# A minibinder interface on a clostridial DUF4489 protein

The target was a DUF4489 domain-containing protein from *Clostridium*, possibly represented here by a single domain. Its binding site lay across a surface of β-strands and their adjoining loops.

Target sequence: MSEVILRANSGGVGPFPVFTTPLVEEMPVVSVSIDTTQLRNPATLLTFTAQINMPAELNVNLAFTIKKYSSQGGVQTIGGTYVFSSIAELLEAEAFSFQFFDNGNARGNFTYAVQVAPNSFIGIAPGLTITNAVLSALAVEQA

Starting minibinder, 63 residues: MDYDKMTEEELKKAARELYDSGDYPKSELSYFYRDADGQVFFFFKDGYVFIVDDDDVNVYKDR

Here is the predicted structure of the unmutated complex.
């Protein structure tokens, strides 16, 4: 029977300020650490879920990325760019989620972090928040 | 060091001292972030990232 390790953390970000230039630096939303050193040929399913709260008259384009930190591998961006794009005419709250299967098979103690860069905030009213963010890491032993 | 219990001002000072203790180029702290497990991240403008807890300091270069 394969062993399974589940780790999950909550997080969030905001409210975002008024930006006069594009925000080019990624901001952390949530991170979780998981120790797979006792798993043979581990693979980890990452799941991110969050509520994105948008004030009225806000055009939103948010780029989410996953960073993986390890002592052996340094830091790397894994998966793709996960985009949330919406036009809010009224105050809205929308669910947003994505998954990534990290099947590198290396054992280790890893920290996964989801980071966000809002690409279309110039001239948009402040007040966007990301709340109820959860990042889970489900590591499984593969035969 | 108990980073998890520090105030914002204490964390900024700790990040400055930690960065200056190494042989790194000049840079300034961009952000810090405390996760739900009590780990603290220090993101420096030059791409250095320090992930710290009570017993460990891990340094990464992101770009």
């Amino acid at each position: 029977m394969s062993e399974v390790i589940l780790r999950a953390n909550s997080g969030g970000v905001g409210p975002f300020p008024v930006f006069t230039t594009p925000l080019v630096e990624e901001m952390p939303v949530v991170s979780v650490s998981i120790d797979t050193t006792q798993l043979r040929n581990p693979a980890t399913l990452l799941t991110f879920t969050a509520q994105i709260n948008m004030p009225a008259e806000l055009n939103v384009n948010l780029a989410f990325t996953i960073k993986k930190y390890s002592s052996q591998g340094g830091v790397q961006t894994i998966g793709g760019t996960y985009v949330f794009s919406s036009i809010a005419e009224l105050l809205e709250a929308e669910a947003f989620s994505f998954q990534f299967f990290d099947n590198g098979n290396a054992r280790g103690n890893f920290t996964y972090a989801v980071q966000v860069a809002p690409n279309s905030f110039i001239g948009i009213a402040p007040g966007l928040t990301i709340t109820n963010a959860v990042l889970s890491a489900l590591a499984v032993e593969q035969a | 060091m108990d980073y998890d219990k520090m105030t914002e001002e204490e964390l900024k000072k700790a990040a400055r001292e930690l960065y200056d203790s190494g042989d790194y180029p000049k840079s300034e702290l961009s952000y810090f972030y405390r996760d739900a497990d009590g780990q603290v991240f220090f993101f420096f403008k030059d791409g250095y990232v320090f992930i710290v807890d009570d017993d460990d300091v891990n340094v990464y270069k992101d770009r």

All structures and binding effects described here were computed rather than measured, and however reasonable they seem, they remain predictions.

The starting binder faced the target with four strands. Strand 1 and the following turn reached target Glu25, Pro28, Ser31, Asn9 and Arg7, strand 2 crossed the middle of the site, and strands 3 and 4 gathered around target Tyr69. Each round introduced substitutions into the best design so far, termed the template, and was judged against it.

## Strands 1 and 2

Round 1 tested Gln39Lys in strand 2, where the glutamine hydrogen-bonded to target Ser33. The substitution was predicted to be deleterious and was discarded. Lysine kept that bond, and binder Asp35 gained one to target Asn9, but binder Ala36 lost contact with Asn9 and binder Asp37 lost its salt bridge to target Arg7. The added charge may have disturbed the neighbouring turn.

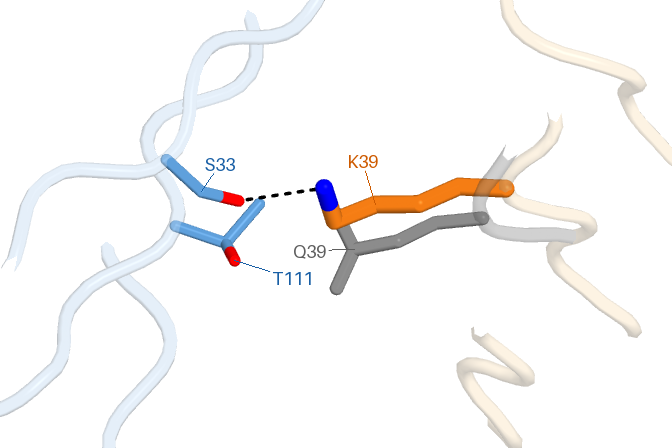
Gln39Lys beside target Ser33 and Thr111, with the old side chain in gray, the new one in orange and target residues in blue. Dashes in these pictures mark polar contacts in a single prediction; a bond that most other predictions lack is treated as absent in the text.

In round 2, Phe41Glu replaced a strand 2 ring that rested against target Ser31, Tyr69 and Thr111. This was predicted to be strongly deleterious, and the template stood. No reliable binding arrangement emerged, plausibly because burying a carboxylate among uncharged residues carries a high desolvation cost.

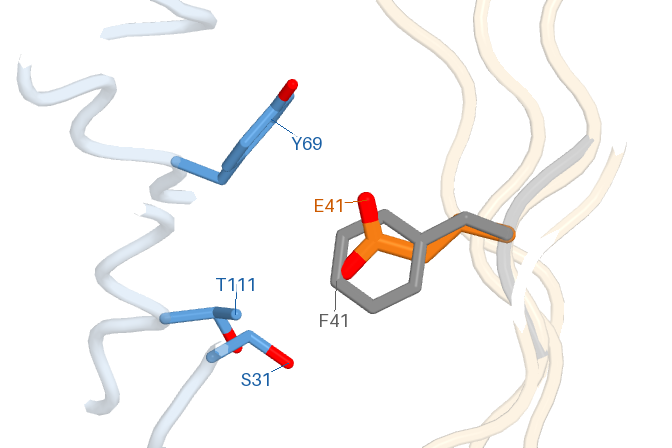
Phe41Glu superimposed on the template's pose, near target Ser31, Tyr69 and Thr111.

Round 3 combined Tyr33Phe, Asp35Asn and Ala36Gly in strand 1. The tyrosine had touched target Pro28, the aspartate had hydrogen-bonded to target Ser31, and the alanine had lain against target Asn9. Predicted to be beneficial, the combination became the template. Phe33 extended across target Pro28, Val29 and Val30, while Asn35 kept the Ser31 bond and added a backbone hydrogen bond to Asn9. Gly36 made no persistent contact, binder Asp37 lost its bond to Asn9, and binder Phe41 left target Thr111. Removing the hydroxyl may have let the ring settle onto a nonpolar patch, although no single substitution could be credited.

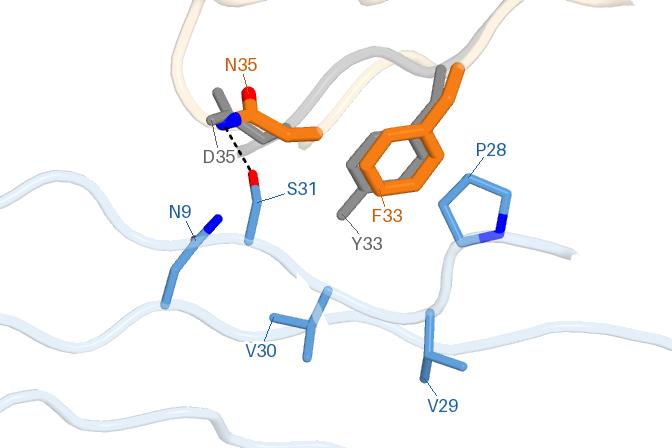
Tyr33Phe and Asp35Asn with target Asn9, Pro28, Val29, Val30 and Ser31.

Round 4 joined Phe32Trp, at a position without steady target contact, to the reversions Phe33Tyr and Asn35Asp. Phe33 had covered target Pro28 to Val30, and Asn35 had bonded to target Asn9 and Ser31. The set was predicted to be deleterious and was not kept. Trp32 made no lasting contact and Asp35 preserved the hydrogen bonds, but Tyr33 touched only Pro28. This again suggested a preference for phenylalanine, without isolating it.

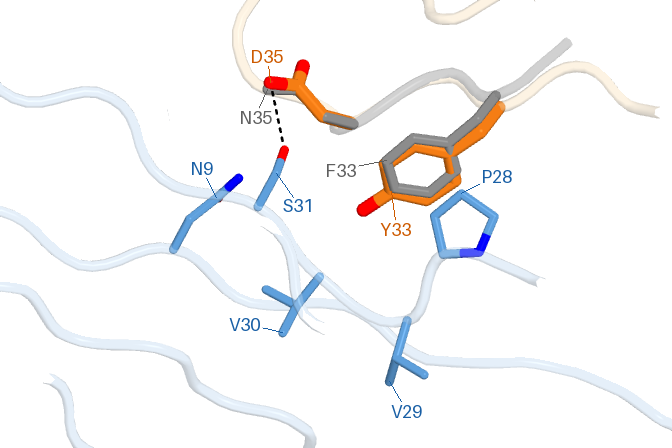
Phe33Tyr and Asn35Asp beside target Asn9 and the stretch from Pro28 to Ser31.

Phe41Met, in round 5, altered the ring that now lay against target Ser31 and Tyr69. The predicted effect was strongly deleterious, so phenylalanine stayed. Methionine retained only Tyr69, and new contacts from binder Tyr31 to target Met27 and from binder Ile51 to target Thr111 did not compensate. A long, flexible chain may have fitted this space poorly.

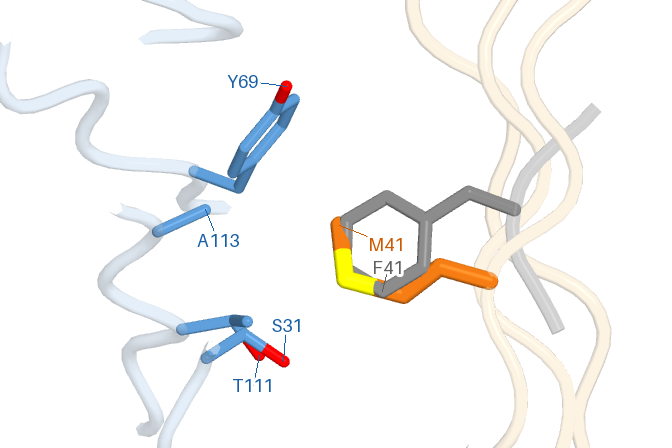
Phe41Met among target Ser31, Tyr69, Thr111 and Ala113.

Round 6 replaced the same ring, still against target Ser31 and Tyr69, through Phe41Val. This substitution was predicted to be beneficial and was carried forward. Valine only grazed target Ser31 and Thr111, but the binder shifted. Its Phe33 reached Ser31, its Arg34 formed a backbone hydrogen bond to target Asn9, and its Asn35 exchanged a backbone bond to Asn9 for a side-chain one. Binder Tyr31 and Gln39 lost their respective contacts with target Pro28 and Ser33. A compact, β-branched residue suits a strand, and it probably allowed a closer seating of strand 1 than the longer side chains had.

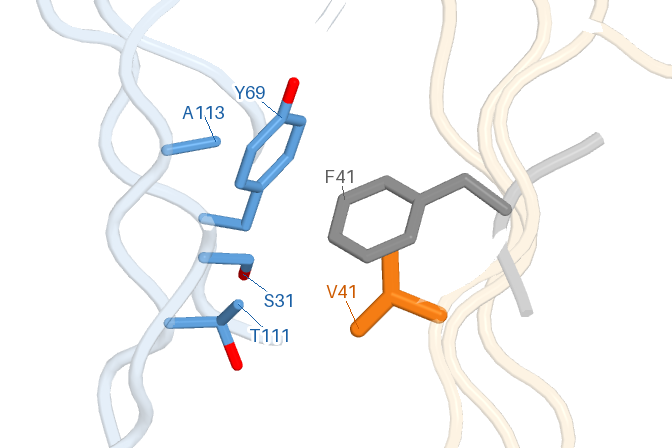
Phe41Val among target Ser31, Tyr69, Thr111 and Ala113.

## Position 43 and the outer contacts

Round 7 introduced Phe43Val, Lys45Tyr and Asp62Phe. In the template, Phe43 of strand 2 contacted target Pro28 and Ala113, and the loop residue Lys45 lay against target Glu25. Asp62, also in a loop, touched target Tyr69 and hydrogen-bonded to it and to target Gln115. Together the substitutions were predicted to be strongly deleterious, and none was retained. The binder could not be placed with confidence. Reduced nonpolar coverage, lost hydrogen bonds and removal of a positive charge near Glu25 were all possible causes.

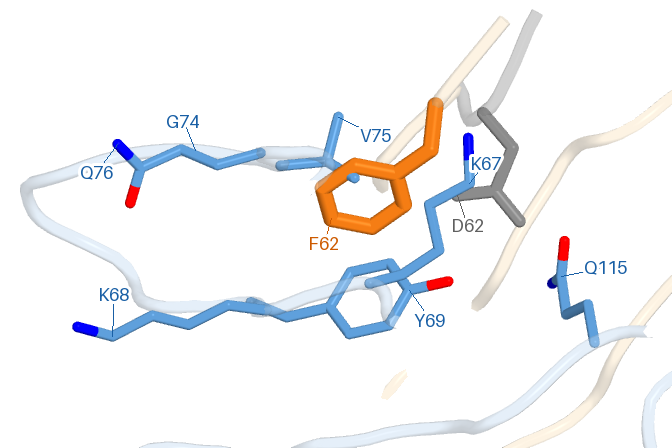
Asp62Phe overlaid on the template's pose, with target residues including Lys67, Tyr69, Val75 and Gln115.

In round 8, Phe43Ser and Lys45Tyr changed the same contacts with target Pro28, Ala113 and Glu25, this time alongside Tyr60Leu. Tyr60, in strand 4, had rested on target Tyr69, Ser70, Gly74 and Val75 and hydrogen-bonded to the target backbone at Ser70 and Ser71. This variant was rejected, being predicted to be strongly deleterious. It gave no dependable complex. Leucine could supply neither the broad ring nor the hydroxyl of tyrosine, but its share of the loss could not be separated from the others.

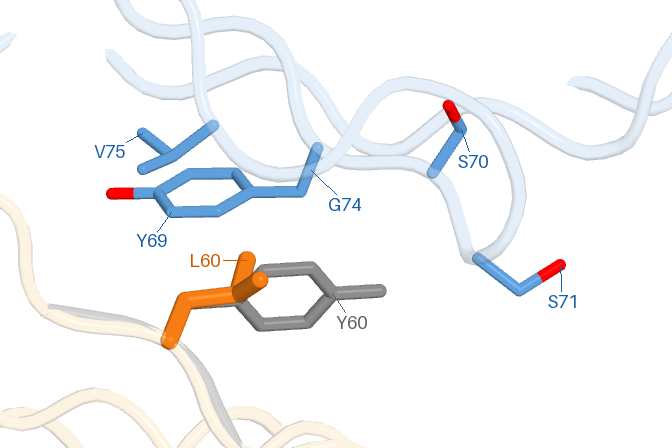
Tyr60Leu superimposed on the template's pose, beside target Tyr69, Ser70, Ser71, Gly74 and Val75.

Round 9 made Phe43Thr alone, removing the ring from target Pro28 and Ala113. It was predicted to be strongly deleterious, leaving the template unchanged. The bound arrangement was again uncertain, probably because threonine was too short and polar to span these nonpolar residues. Loss of Phe43 might therefore have sufficed to explain the preceding two rounds.

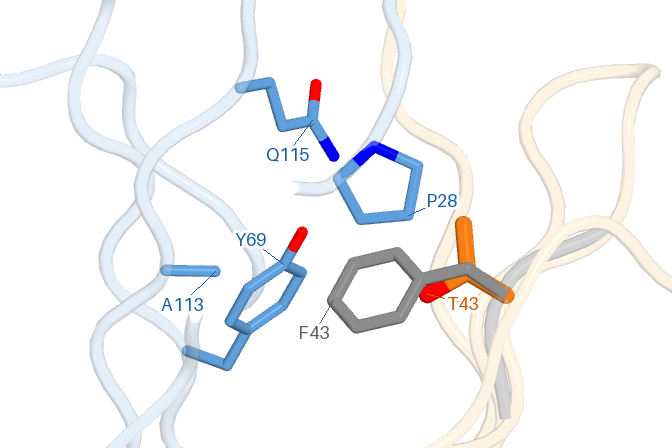
Phe43Thr placed on the template's pose, near target Pro28, Tyr69, Ala113 and Gln115.

## Around the turn between strands 1 and 2

Round 10 comprised Ser30Glu, Asp37Asn and Val41Leu. Ser30 had lightly brushed target Glu25 and Pro28, Asp37 had formed a salt bridge with target Arg7, and Val41 had grazed target Ser31 and Thr111. The prediction was strongly deleterious, and the set was dropped. Glu30 brought a negative charge close to Glu25, Asn37 traded the salt bridge for packing against target Ser33 and a bond to its backbone, and Leu41 pressed on Ser31. Binder Tyr31 gained contacts, but binder Phe33 left target Val29, and binder Asn35 lost its side-chain bonds to target Asn9 and Ser31 while regaining a backbone bond to Asn9. Poorer charge pairing and added bulk could both have contributed.

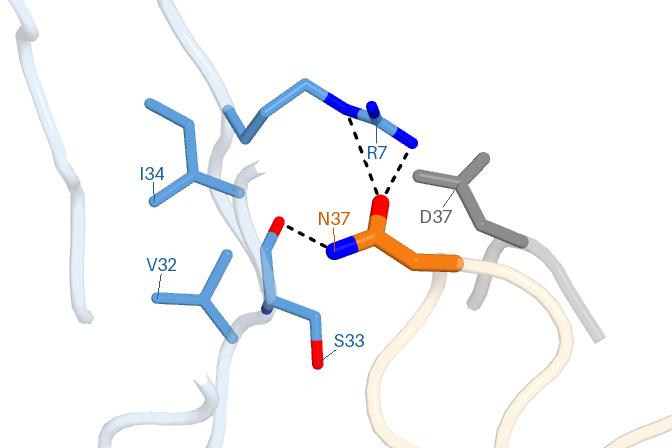
Asp37Asn near target Arg7, Val32, Ser33 and Ile34, with the template overlaid on the variant's pose.

Gly36Arg followed in round 11, at a strand 1 position that only skimmed target Arg7 and Ser33. Arginine was predicted to be strongly deleterious, so glycine remained. No well-defined complex was obtained. The position probably offered little room, and a positive side chain could also have repelled Arg7.

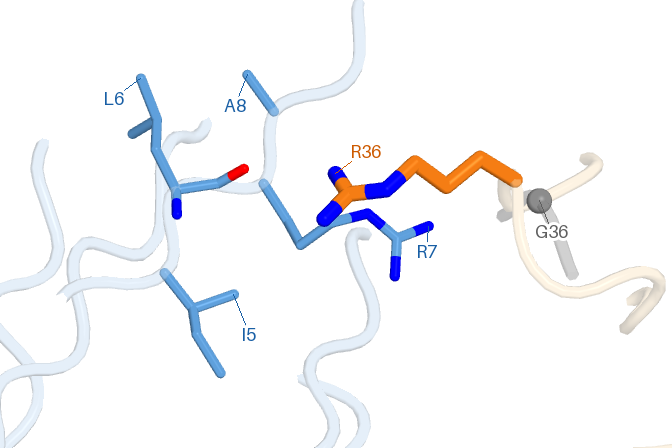
Gly36Arg overlaid on the template's pose, beside target Ile5, Leu6, Arg7 and Ala8.

Round 12 examined Asn35Phe. The asparagine had made backbone hydrogen bonds with target Arg7 and Ser33, side-chain bonds with target Asn9 and Ser31, and packing contacts with target Ser31 and Val32. Its replacement was predicted to be strongly deleterious and was not adopted. The binder had no reliable placement, consistent with a bulky ring crowding a polar site whose side-chain hydrogen bonds it could not satisfy.

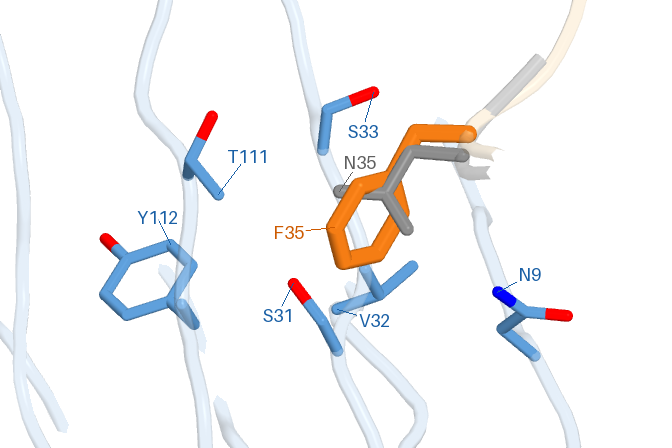
Asn35Phe superimposed on the template's pose, with target residues including Asn9, Ser31, Val32 and Ser33.

Round 13 returned to Gln39Lys, with the glutamine now hydrogen-bonded to target Thr111. On this template the substitution was predicted to be beneficial, and it was kept. Lys39 bonded to target Asn109, while binder Asn35 gained a hydrogen bond and packing contact with target Ser33. The contrast with round 1 suggested that the intervening substitutions and shift had brought a new partner within the lysine's reach. A substitution rejected in one background could thus be useful in another.

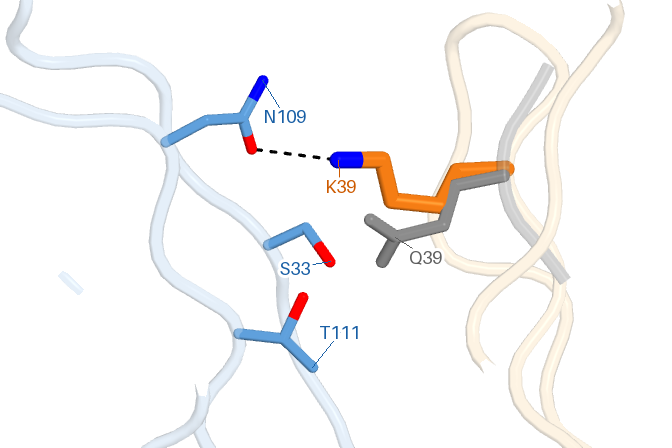
Gln39Lys beside target Ser33, Asn109 and Thr111.

## The sheet face and the periphery

In round 14, Phe43Arg replaced the ring spanning target Pro28 and Ala113. A strongly deleterious effect was predicted, and the template was retained. The complex could not be modelled confidently. Since long arginine and short threonine both fared badly, this patch appeared to require nonpolar surface rather than reach alone.

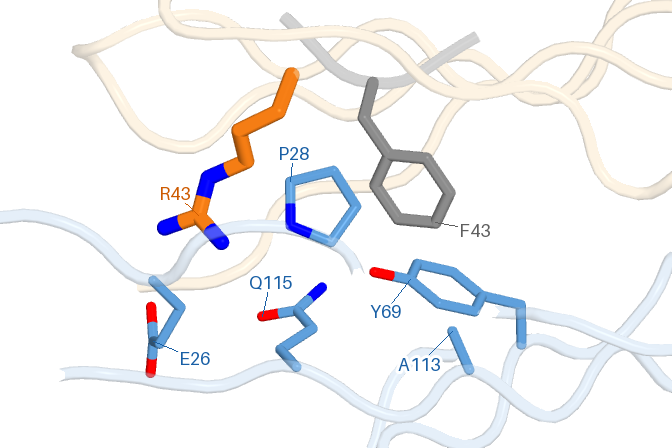
Phe43Arg with target Glu26, Pro28, Tyr69, Ala113 and Gln115.

Round 15 made Thr7Ser in a binder loop with no persistent target contact. It was predicted to be essentially neutral and was not carried forward. Serine likewise stayed clear of the target, as expected for a conservative change away from the interface.

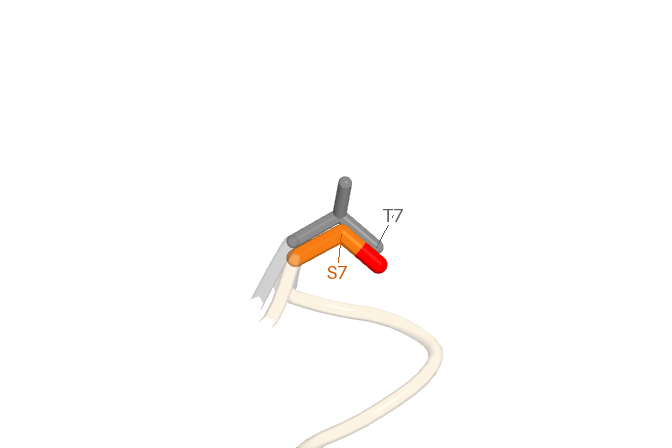
Thr7Ser, with no target residue near enough to be shown.

Round 16 combined Phe33Leu, Lys45Tyr and Val49Thr. Phe33 had covered target Pro28 through Ser31, Lys45 had touched target Glu25, and Val49 in strand 3 had contacted target Tyr69. The combination was predicted to be strongly deleterious and was set aside. Each new residue kept its predecessor's partners, so those contacts did not explain the result. Elsewhere, binder Tyr31 gained target Met27 and Pro28, while binder Asn35 lost packing against target Ser31 and Ser33 and exchanged its side-chain bond to target Asn9 for a backbone one. A similar rearrangement in round 10 suggested that strand 1 was less favorably seated.

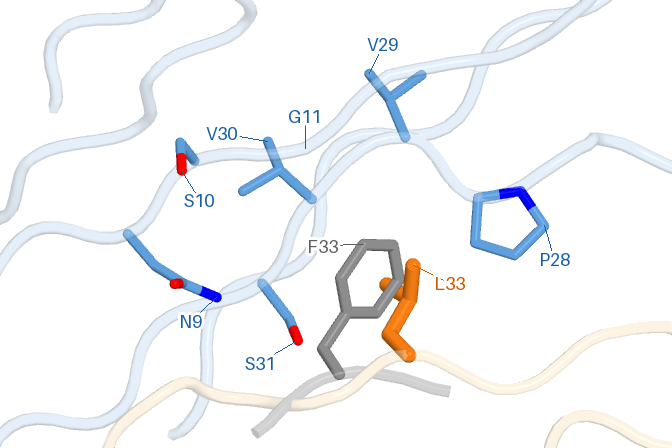
Phe33Leu with target Asn9 to Gly11 and Pro28 to Ser31.

## The assembled interface

The best design was the template established in round 13, carrying Tyr33Phe, Asp35Asn, Ala36Gly, Gln39Lys and Phe41Val. Together these were predicted to be strongly beneficial relative to the start, and the interface was modelled with confidence.

Final sequence: MDYDKMTEEELKKAARELYDSGDYPKSELSYFFRNGDGKVVFFFKDGYVFIVDDDDVNVYKDR

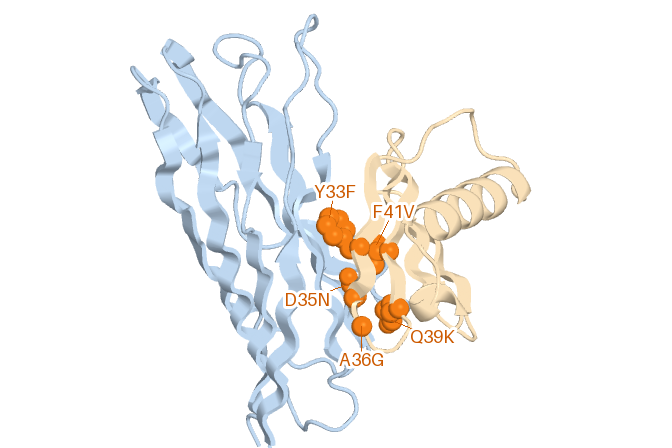
The whole final complex, with the target in pale blue, the binder in pale orange and side chains differing from the start as orange spheres.

The predictions favored nonpolar rings around target Pro28, with binder Phe33 extending along to target Ser31 and binder Phe43 bridging to target Ala113. Beside these they favored a polar network, comprising the binder's Arg34 backbone at target Asn9 and its Asn35 at target Asn9, Ser31 and Ser33. Compact residues accompanied this arrangement, glycine at binder position 36 and valine at 41, and in that background lysine was preferred at 39. Binder Val49, Ile51, Tyr60 and Asp62 surrounded target Tyr69 with packing and hydrogen bonds, although none was tested alone.

The predictions disfavored small polar or charged replacements for binder Phe43, a bulky ring at 35, arginine at 36, and glutamate or methionine at 41. Less certainly, they argued against tyrosine at 33 and an acidic residue near target Glu25.